# Designing a minibinder against an McjB C-terminal domain

An exposed strand edge poses an awkward chemical problem: a binder must replace the water around its backbone groups while accommodating both oily and charged side chains nearby. The site here combined such an edge with neighbouring loops and helices. It belonged to a microcin J25-processing protein McjB C-terminal domain-containing protein from Rhodanobacteraceae.

Target sequence: MDMLRLRDDLSFCLVDGHPIFLDIRKDRYFRLSGELERLFLGHIDNTAHSRQELAPLIERDILTWTLPRNCLQSVAVPTASCSALESTPAREAFHPGVAAEVLATVCWTQIQLKTRPLKAILDHLIDRRLRRATQAHDQKRKHVLSETSNFLNARKFVPIETCCLLDSLSIARFLARRHLHANIVFGVTGDPFSAHCWAQFDDAVLSDTIGHIRAYSVIRVI

Starting binder, 87 residues: MREELRREYREYLERYRRELSDEEWERVKEEIGFSILPRRDVKALAKRAGGLSRAEKIYLALLARSAYRNGDYGLASLALDVLRRSE

Co-folded model of the target and the binder:
Amino acid sequence: MDMLRLRDDLSFCLVDGHPIFLDIRKDRYFRLSGELERLFLGHIDNTAHSRQELAPLIERDILTWTLPRNCLQSVAVPTASCSALESTPAREAFHPGVAAEVLATVCWTQIQLKTRPLKAILDHLIDRRLRRATQAHDQKRKHVLSETSNFLNARKFVPIETCCLLDSLSIARFLARRHLHANIVFGVTGDPFSAHCWAQFDDAVLSDTIGHIRAYSVIRVI
Amino acid sequence: MREELRREYREYLERYRRELSDEEWERVKEEIGFSILPRRDVKALAKRAGGLSRAEKIYLALLARSAYRNGDYGLASLALDVLRRSE
């Protein structure tokens, strides 16, 4: 019966001193009211609060005594310093087999995003990482950038509108079939609120430009 | 670029901001939660476009802006289509 902690599927970041939350189980970003926000900020600052004072946060399933489960644990990534999107050579050769694979991957991911809980999709991606990690890191980075380039060149010909979550998951799945494991990064801006996500390996952004993602505060890395 | 989308969501947001007191605006900000899967929200709101609350209309305008900034012009257009039908 230790201290209260944030629920596993919930993460937050501070934007201009105000917490913004991401709930992957419920597929939603949210904020707290002024009273609840004040209580939460006090709690993370280690201000002593009684169990009764924190009850509203417990009742809303924001804080819990339950021991952490190992599902969708947050990881960290280095600050992004380059982008595969910005460095993809225009003269990459077209590969019809890769194009067919990318089409299938994007279509399948689109279907799953319409029909399955996001948590289940992310859990499966994490599980694939655990079963397939074998290469040395330096070789992985170069290989990731090369395969991402193949994906991006083929993606141009897929007649499905781009979407940050769809494309991030699609790139991650494409790489996972090659035993390469990118992270999915979720970011937010403050007032006005905006949300974005991208795929990242080490310091390389795979699905967006550096200028764009630098506007966001990272709230969760999967 | 999609300048028409940008102009349209800006016009809605400017209008809604003028129509609300500062207190009303803060209440709307507290009510709005953004979906990670916003196309599901847009579909649900489209089914009852004639009965959207002020907060739901503001949500659609903000969603269109977020989608536009992220390059998802299809989502921005869908959100604005529903918003136009609600007006």
């Amino acid at each position: 019966m230790d201290m209260l902690r944030l629920r596993d599927d919930l993460s937050f970041c501070l934007v201009d001193g105000h917490p913004i939350f991401l709930d992957i189980r419920k597929d939603r970003y949210f904020r707290l009211s002024g009273e609840l926000e004040r209580l939460f900020l006090g709690h993370i600052d280690n201000t002593a609060h009684s169990r009764q004072e924190l009850a509203p946060l417990i009742e809303r399933d924001i804080l819990t005594w339950t021991l952490p489960r190992n599902c969708l644990q947050s990881v960290a990534v280095p600050t992004a310093s380059c982008s595969a999107l910005e460095s993809t050579p225009a003269r990459e050769a077209f590969h019809p087999g890769v194009a067919a694979e990318v089409l299938a991957t994007v279509c399948w991911t689109q279907i799953q995003l319409k029909t399955r809980p996001l948590k289940a999709i992310l859990d499966h991606l994490i599980d694939r990482r655990l079963r397939r990690a074998t290469q040395a890191h330096d070789q992985k980075r170069k290989h990731v950038l090369s395969e991402t380039s193949n994906f991006l060149n083929a993606r141009k010909f897929v007649p499905i509108e781009t979407c940050c979550l769809l494309d991030s998951l699609s790139i991650a799945r494409f790489l996972a079939r090659r035993h390469l494991h990118a992270n999915i990064v979720f970011g937010v801006t403050g007032d006005p609120f905006s949300a974005h996500c991208w795929a990242q390996f080490d310091d390389a952004v795979l699905s967006d430009t550096i200028g764009h993602i630098r506007a966001y505060s990272v709230i969760r890395v999967i | 670029m999609r300048e028409e989308l940008r102009r349209e969501y800006r016009e809605y947001l400017e209008r809604y901001r003028r129509e609300l007191s500062d207190e009303e605006w803060e209440r709307v900000k507290e009510e709005i939660g953004f979906s990670i899967l916003p196309r599901r929200d847009v579909k649900a709101l489209a089914k009852r476009a004639g009965g959207l609350s002020r907060a739901e209309k503001i949500y659609l305008a903000l969603l269109a802006r977020s989608a536009y900034r992220n390059g998802d012009y299809g989502l921005a257009s869908l959100a604005l289509d529903v918003l136009r039908r609600s007006e």

All structures and binding effects described here came from computation rather than experiment.

At the start, a binder loop lay along the target strand containing Asp27, Arg28 and Tyr29. The binder's third helix offered charged side chains, while its fourth met the target around Pro192 and Ser194. Each new design was compared with the working design, the best one up to that point.

## The strand-binding loop and its flanking helices

With isoleucine 36 to leucine, predicted binding stayed level. In the binder's loop, Ile36 had packed against the target's Leu22, Asp27, Tyr29 and Leu118 and made a backbone hydrogen bond with Asp27. Leucine preserved all this and also reached Arg28 and Phe186. The patch apparently accepted either hydrophobic shape, and isoleucine stayed.

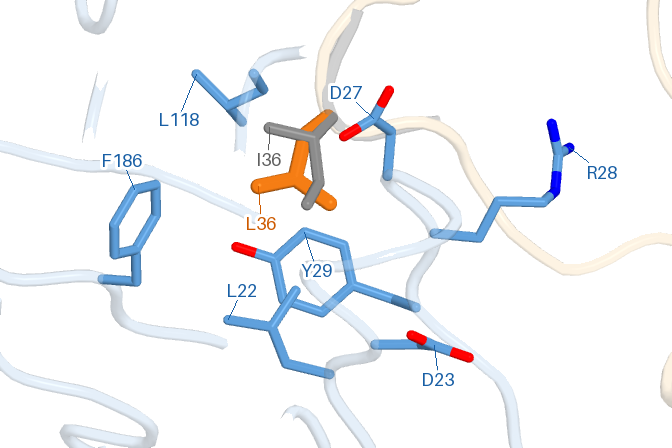
Isoleucine 36 to leucine near the target's Leu22, Tyr29, Leu118 and Phe186, with the old side chain gray, the new one orange and target residues blue. Dashes in these pictures mark polar contacts in a single prediction; the description keeps to bonds found in a majority of the models.

The next design tested lysine 29 to arginine, and the predicted verdict was neutral. Lys29, on the binder's second helix, had no persistent contact with the target. Arginine brought a positive charge near the target's Arg31, at no evident cost, perhaps because exposed side chains can turn away into water. The edit was not kept.

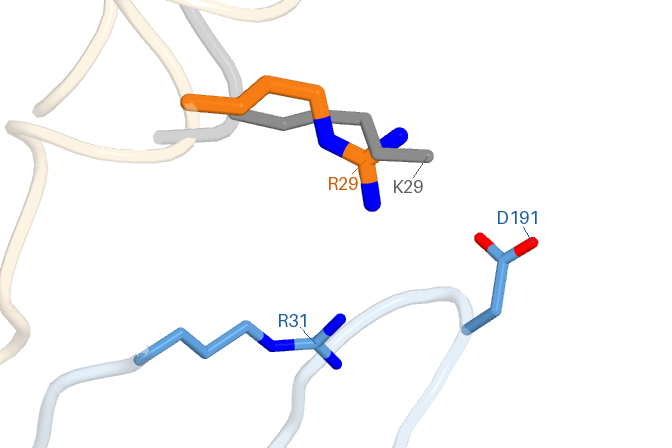
Lysine 29 to arginine, with the target's Arg31 and Asp191.

When arginine 39 to leucine was examined, modelled binding was essentially unaffected. This third-helix arginine had formed a salt bridge with the target's Glu161, whereas leucine found no lasting partner. Elsewhere, the binder's Ser66 gained a hydrogen bond to the backbone of target Ala195. Surface salt bridges often return little more than the cost of shedding water, which may explain the indifference. Arginine remained.

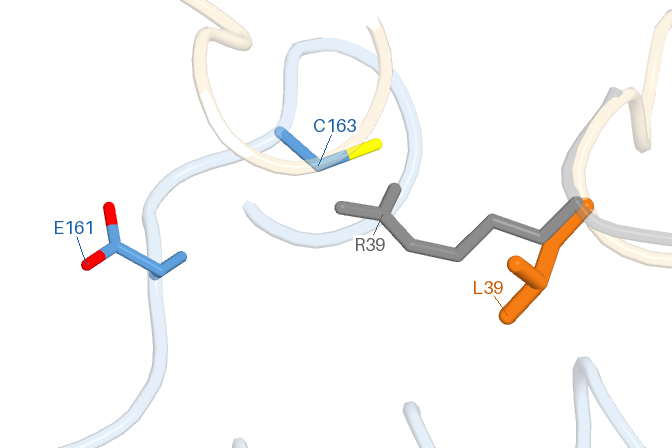
Arginine 39 to leucine, with the target's Glu161 and Cys163.

With aspartate 41 to leucine engineered in, the binder was expected to be an unchanged partner. The third helix lost its salt bridge to the target's Arg28, and binder Gly33 lost its hydrogen bond to the same residue. New packing, of binder Ile36 on target Arg28 and binder Arg69 on target Pro192, may have compensated. The working design kept aspartate.

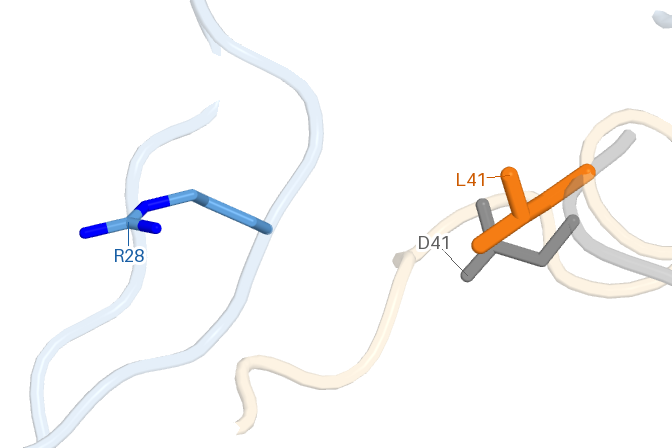
Aspartate 41 to leucine, with the target's Arg28.

Given isoleucine 36 to lysine together with arginine 40 to glutamate, predicted binding dropped sharply. No reliable bound arrangement emerged, so only the old contacts offered clues. Lysine put a charge where Ile36 had met a largely hydrophobic patch. Glutamate could not donate the hydrogen bonds that third-helix Arg40 had made to the backbone of target Leu113 and Arg116. Either edit could have been responsible, and both were discarded.

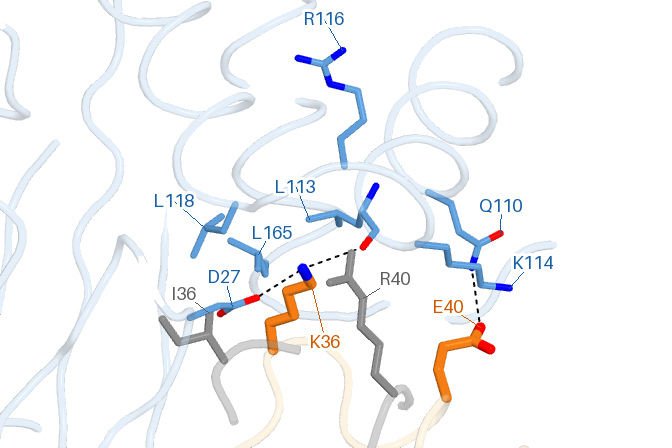
Isoleucine 36 to lysine and arginine 40 to glutamate, with the target's Asp27, Leu113, Arg116 and Leu118.

Another design paired leucine 37 to isoleucine with arginine 39 to glutamine. The predicted verdict was a loss, with the binder's placement left uncertain. Loop residue Leu37 had only grazed the target's Asp27, Leu113, Leu118 and Leu165, while Arg39 had paired with Glu161. Since that salt bridge had already seemed dispensable, suspicion fell on isoleucine, whose branch near the backbone might have disturbed the loop. Neither edit was adopted.

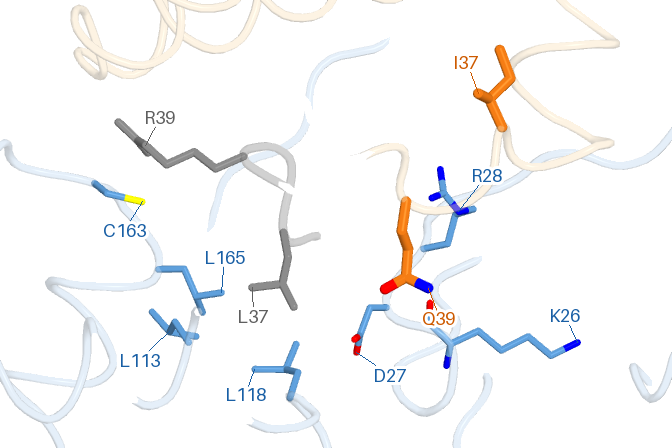
Leucine 37 to isoleucine and arginine 39 to glutamine, laid onto the earlier design's pose beside the target's Asp27, Leu113, Cys163 and Leu165.

## The fourth helix and the target's proline loop

Arginine 65 to tryptophan was examined next, and it enhanced modelled binding. Both side chains packed from the binder's fourth helix onto the target's Pro192, so the partner was unchanged. A broad, rigid aromatic ring plausibly covered the proline ring better than a flexible, charged chain did. Trp65 entered the working design.

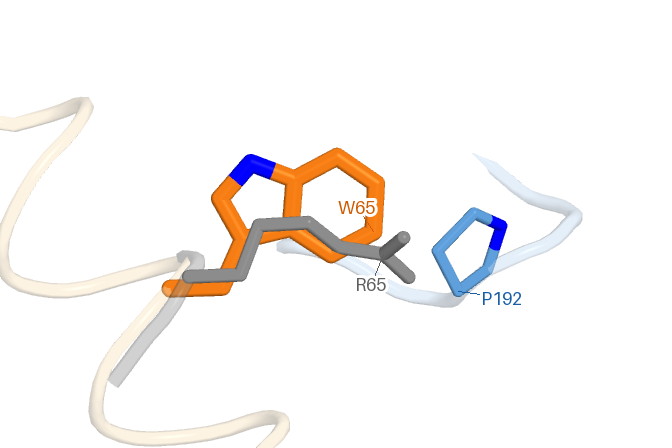
Arginine 65 to tryptophan, with the target's Pro192.

With arginine 40 to serine and leucine 62 to methionine built in, the binder was predicted to hold about as tightly as before. In the new working design, Arg40 only brushed the target's Asp27, and serine made no stable contact. On the fourth helix, position 62 traded a faint touch on target Pro192 for one on Phe193. Other contacts shifted too: binder Glu30 gained a salt bridge with target Arg60, while binder Lys29 lost one with target Asp191. Both edited positions seemed peripheral in this design, and the pair was set aside.

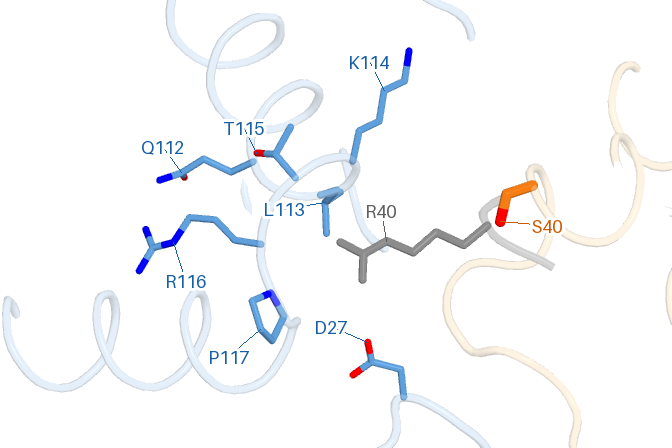
Arginine 40 to serine, with the target's Asp27, Leu113 and Arg116.

## The aromatic contact and the polar patch

With phenylalanine 34 to tyrosine, computed binding held steady. Either residue in the binder's loop made a backbone hydrogen bond with the target's Tyr29 and packed against Tyr29 and Phe193. The shared ring presumably did the packing, with nothing evident gained from the hydroxyl. Phenylalanine was retained.

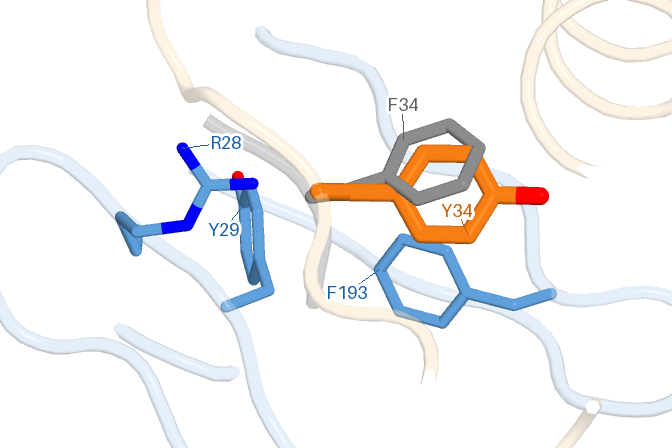
Phenylalanine 34 to tyrosine, with the target's Arg28, Tyr29 and Phe193.

The following design combined phenylalanine 34 to glutamine with tyrosine 73 to tryptophan. The predicted verdict was a large loss, and no dependable complex was obtained. Glutamine removed the ring that had lain against the target's Tyr29 and Phe193, whereas Tyr73, on the binder's fifth helix, had scarcely reached target Glu161. Lost aromatic packing was the likelier cause, although the bulkier tryptophan could not be cleared. Both edits were dropped.

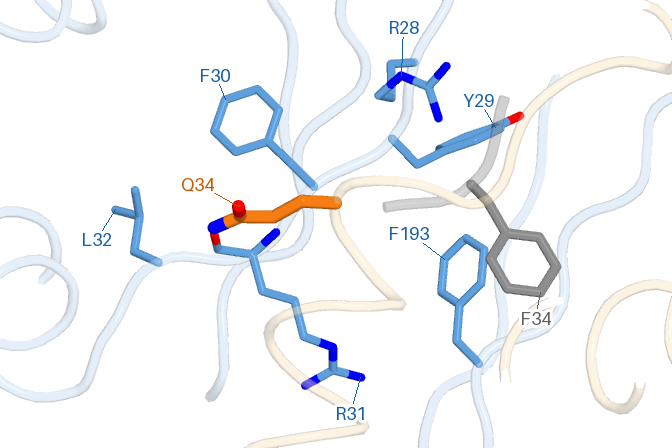
Phenylalanine 34 to glutamine, laid onto the earlier design's pose near the target's Tyr29 and Phe193.

When arginine 40 to lysine and serine 66 to lysine were examined together, modelled binding was greatly diminished. Again the binder could not be placed with confidence. Ser66, on the fourth helix, had nestled against the target's Ser194 and hydrogen-bonded to it and to the Ala195 backbone. A long, charged lysine probably could not fit there. Position 40 had already tolerated serine, making it the weaker suspect, but neither edit was isolated and neither was kept.

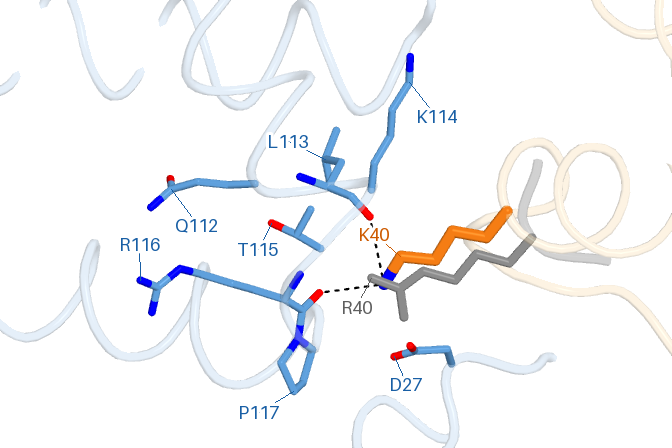
Arginine 40 to lysine, with the target's Asp27, Leu113 and Arg116.

## The cysteine rim and the strand-binding loop

With aspartate 72 to glutamate engineered in, the binder was expected to be a tighter partner. Asp72, in the loop after the fourth helix, had sat near the like charge of the target's Glu161. Glutamate instead packed on target Cys163 and hydrogen-bonded to the backbone of Cys164. The binder's charge was unchanged, so the benefit probably came from reach: an extra methylene let the carboxylate find a backbone donor. Glu72 joined Trp65 in the working design.

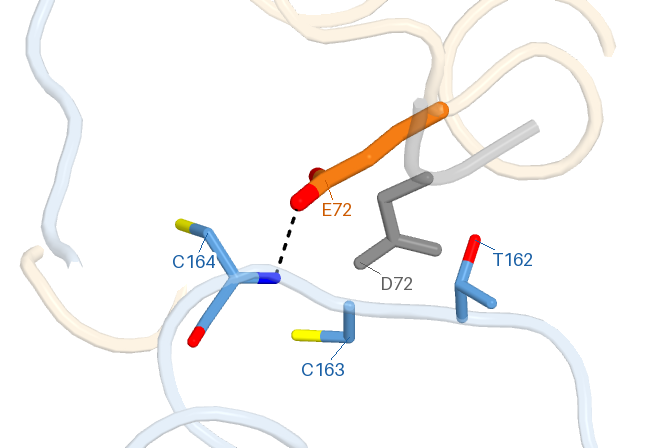
Aspartate 72 to glutamate, with the target's Thr162, Cys163 and Cys164.

Given isoleucine 32 to leucine, predicted binding stayed about the same. Neither side chain in the binder's loop engaged the target consistently, so the swap had little to alter at the interface. It was not carried forward.

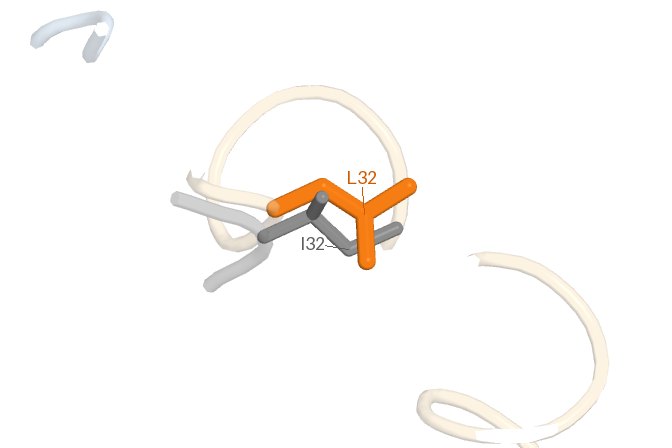
Isoleucine 32 to leucine, with no target residue close enough to be drawn.

Arginine 39 to glutamine was then tested alone, and the predicted verdict was neutral. The salt bridge to the target's Glu161 gave way to a glancing contact with Cys163. This agreed with the leucine result at this position and strengthened the suspicion against isoleucine at binder position 37, though the working design had since changed. Arginine stayed.

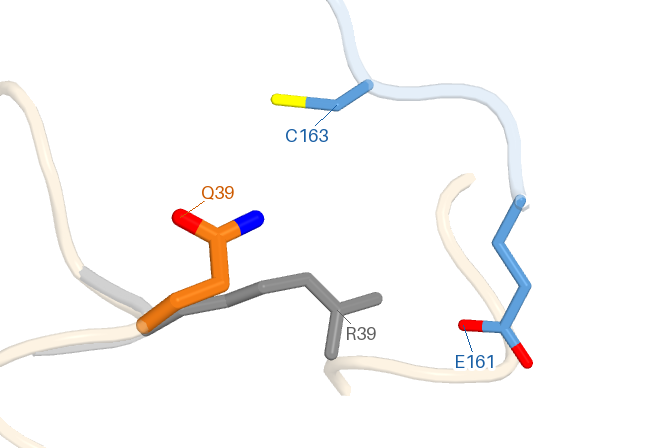
Arginine 39 to glutamine, with the target's Glu161 and Cys163.

Isoleucine 36 to proline was examined alongside lysine 43 to glutamate, and together they enhanced modelled binding. Proline kept the packing on the target's Leu22, Asp27, Tyr29 and Leu118 but, having no backbone NH, gave up the hydrogen bond with Asp27. Binder position 43, on the third helix, made no sustained contact before or after.

Binder Ser35 and Arg40 gained hydrogen bonds to the target backbone at Asp27 and Arg116 respectively, and Trp65 extended onto target Ser194. Hydrogen bonds from binder Ser66 to target Ala195 and from binder Asn70 to target His196 disappeared. Proline may have stiffened the loop in a useful shape, but glutamate's share could not be separated. Both edits were kept.

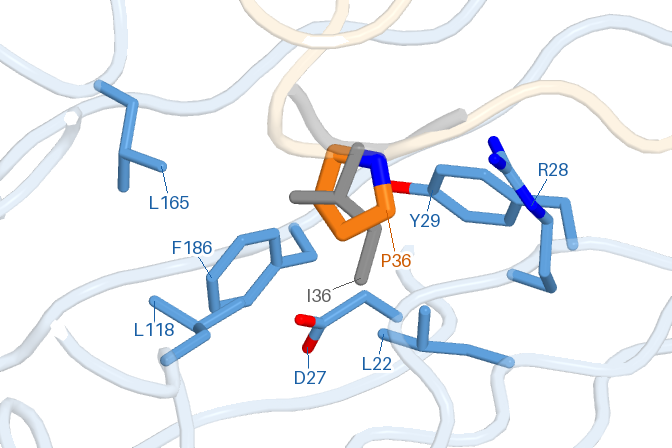
Isoleucine 36 to proline, with the target's Leu22, Asp27, Tyr29 and Leu118.

## What this target wanted

The best design carried Pro36, Glu43, Trp65 and Glu72. It was predicted to bind far better than the starting binder, with a confidently modelled interface.

Final sequence: MREELRREYREYLERYRRELSDEEWERVKEEIGFSPLPRRDVEALAKRAGGLSRAEKIYLALLAWSAYRNGEYGLASLALDVLRRSE

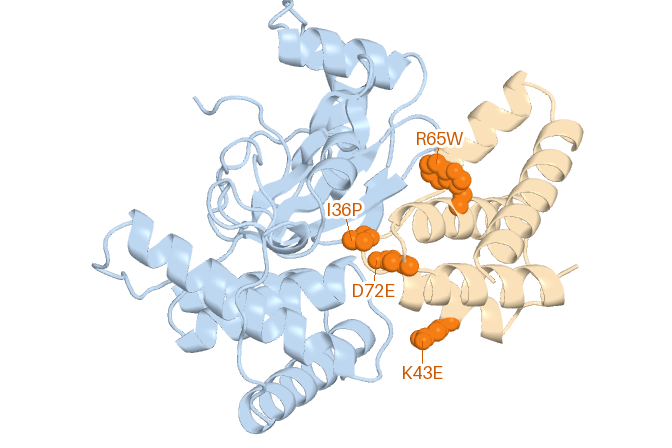
The whole final complex, with the target pale blue, the binder pale orange and side chains that differ from the start as orange spheres.

The predictions favored a binder loop lying along the target's strand edge, with an aromatic ring at position 34 against target Tyr29 and Phe193. Binder position 36 suited a nonpolar side chain against target Leu22 and Leu118, with proline in the best design. Across the site, they favored tryptophan at binder position 65 over target Pro192, and glutamate at binder position 72 reaching the target's Cys164 backbone. The binder's small Ser66 and its Asn70, which was never edited, supplied hydrogen bonds around target Ser194, Ala195, His212 and Tyr216.

The salt bridges from binder positions 39 and 41 each appeared optional. On the evidence of paired edits only, the predictions argued against lysine at binder positions 36 and 66, loss of the ring at 34, and isoleucine at 37. Overall, they favored close nonpolar packing and polar side chains of the right length to meet the target's backbone.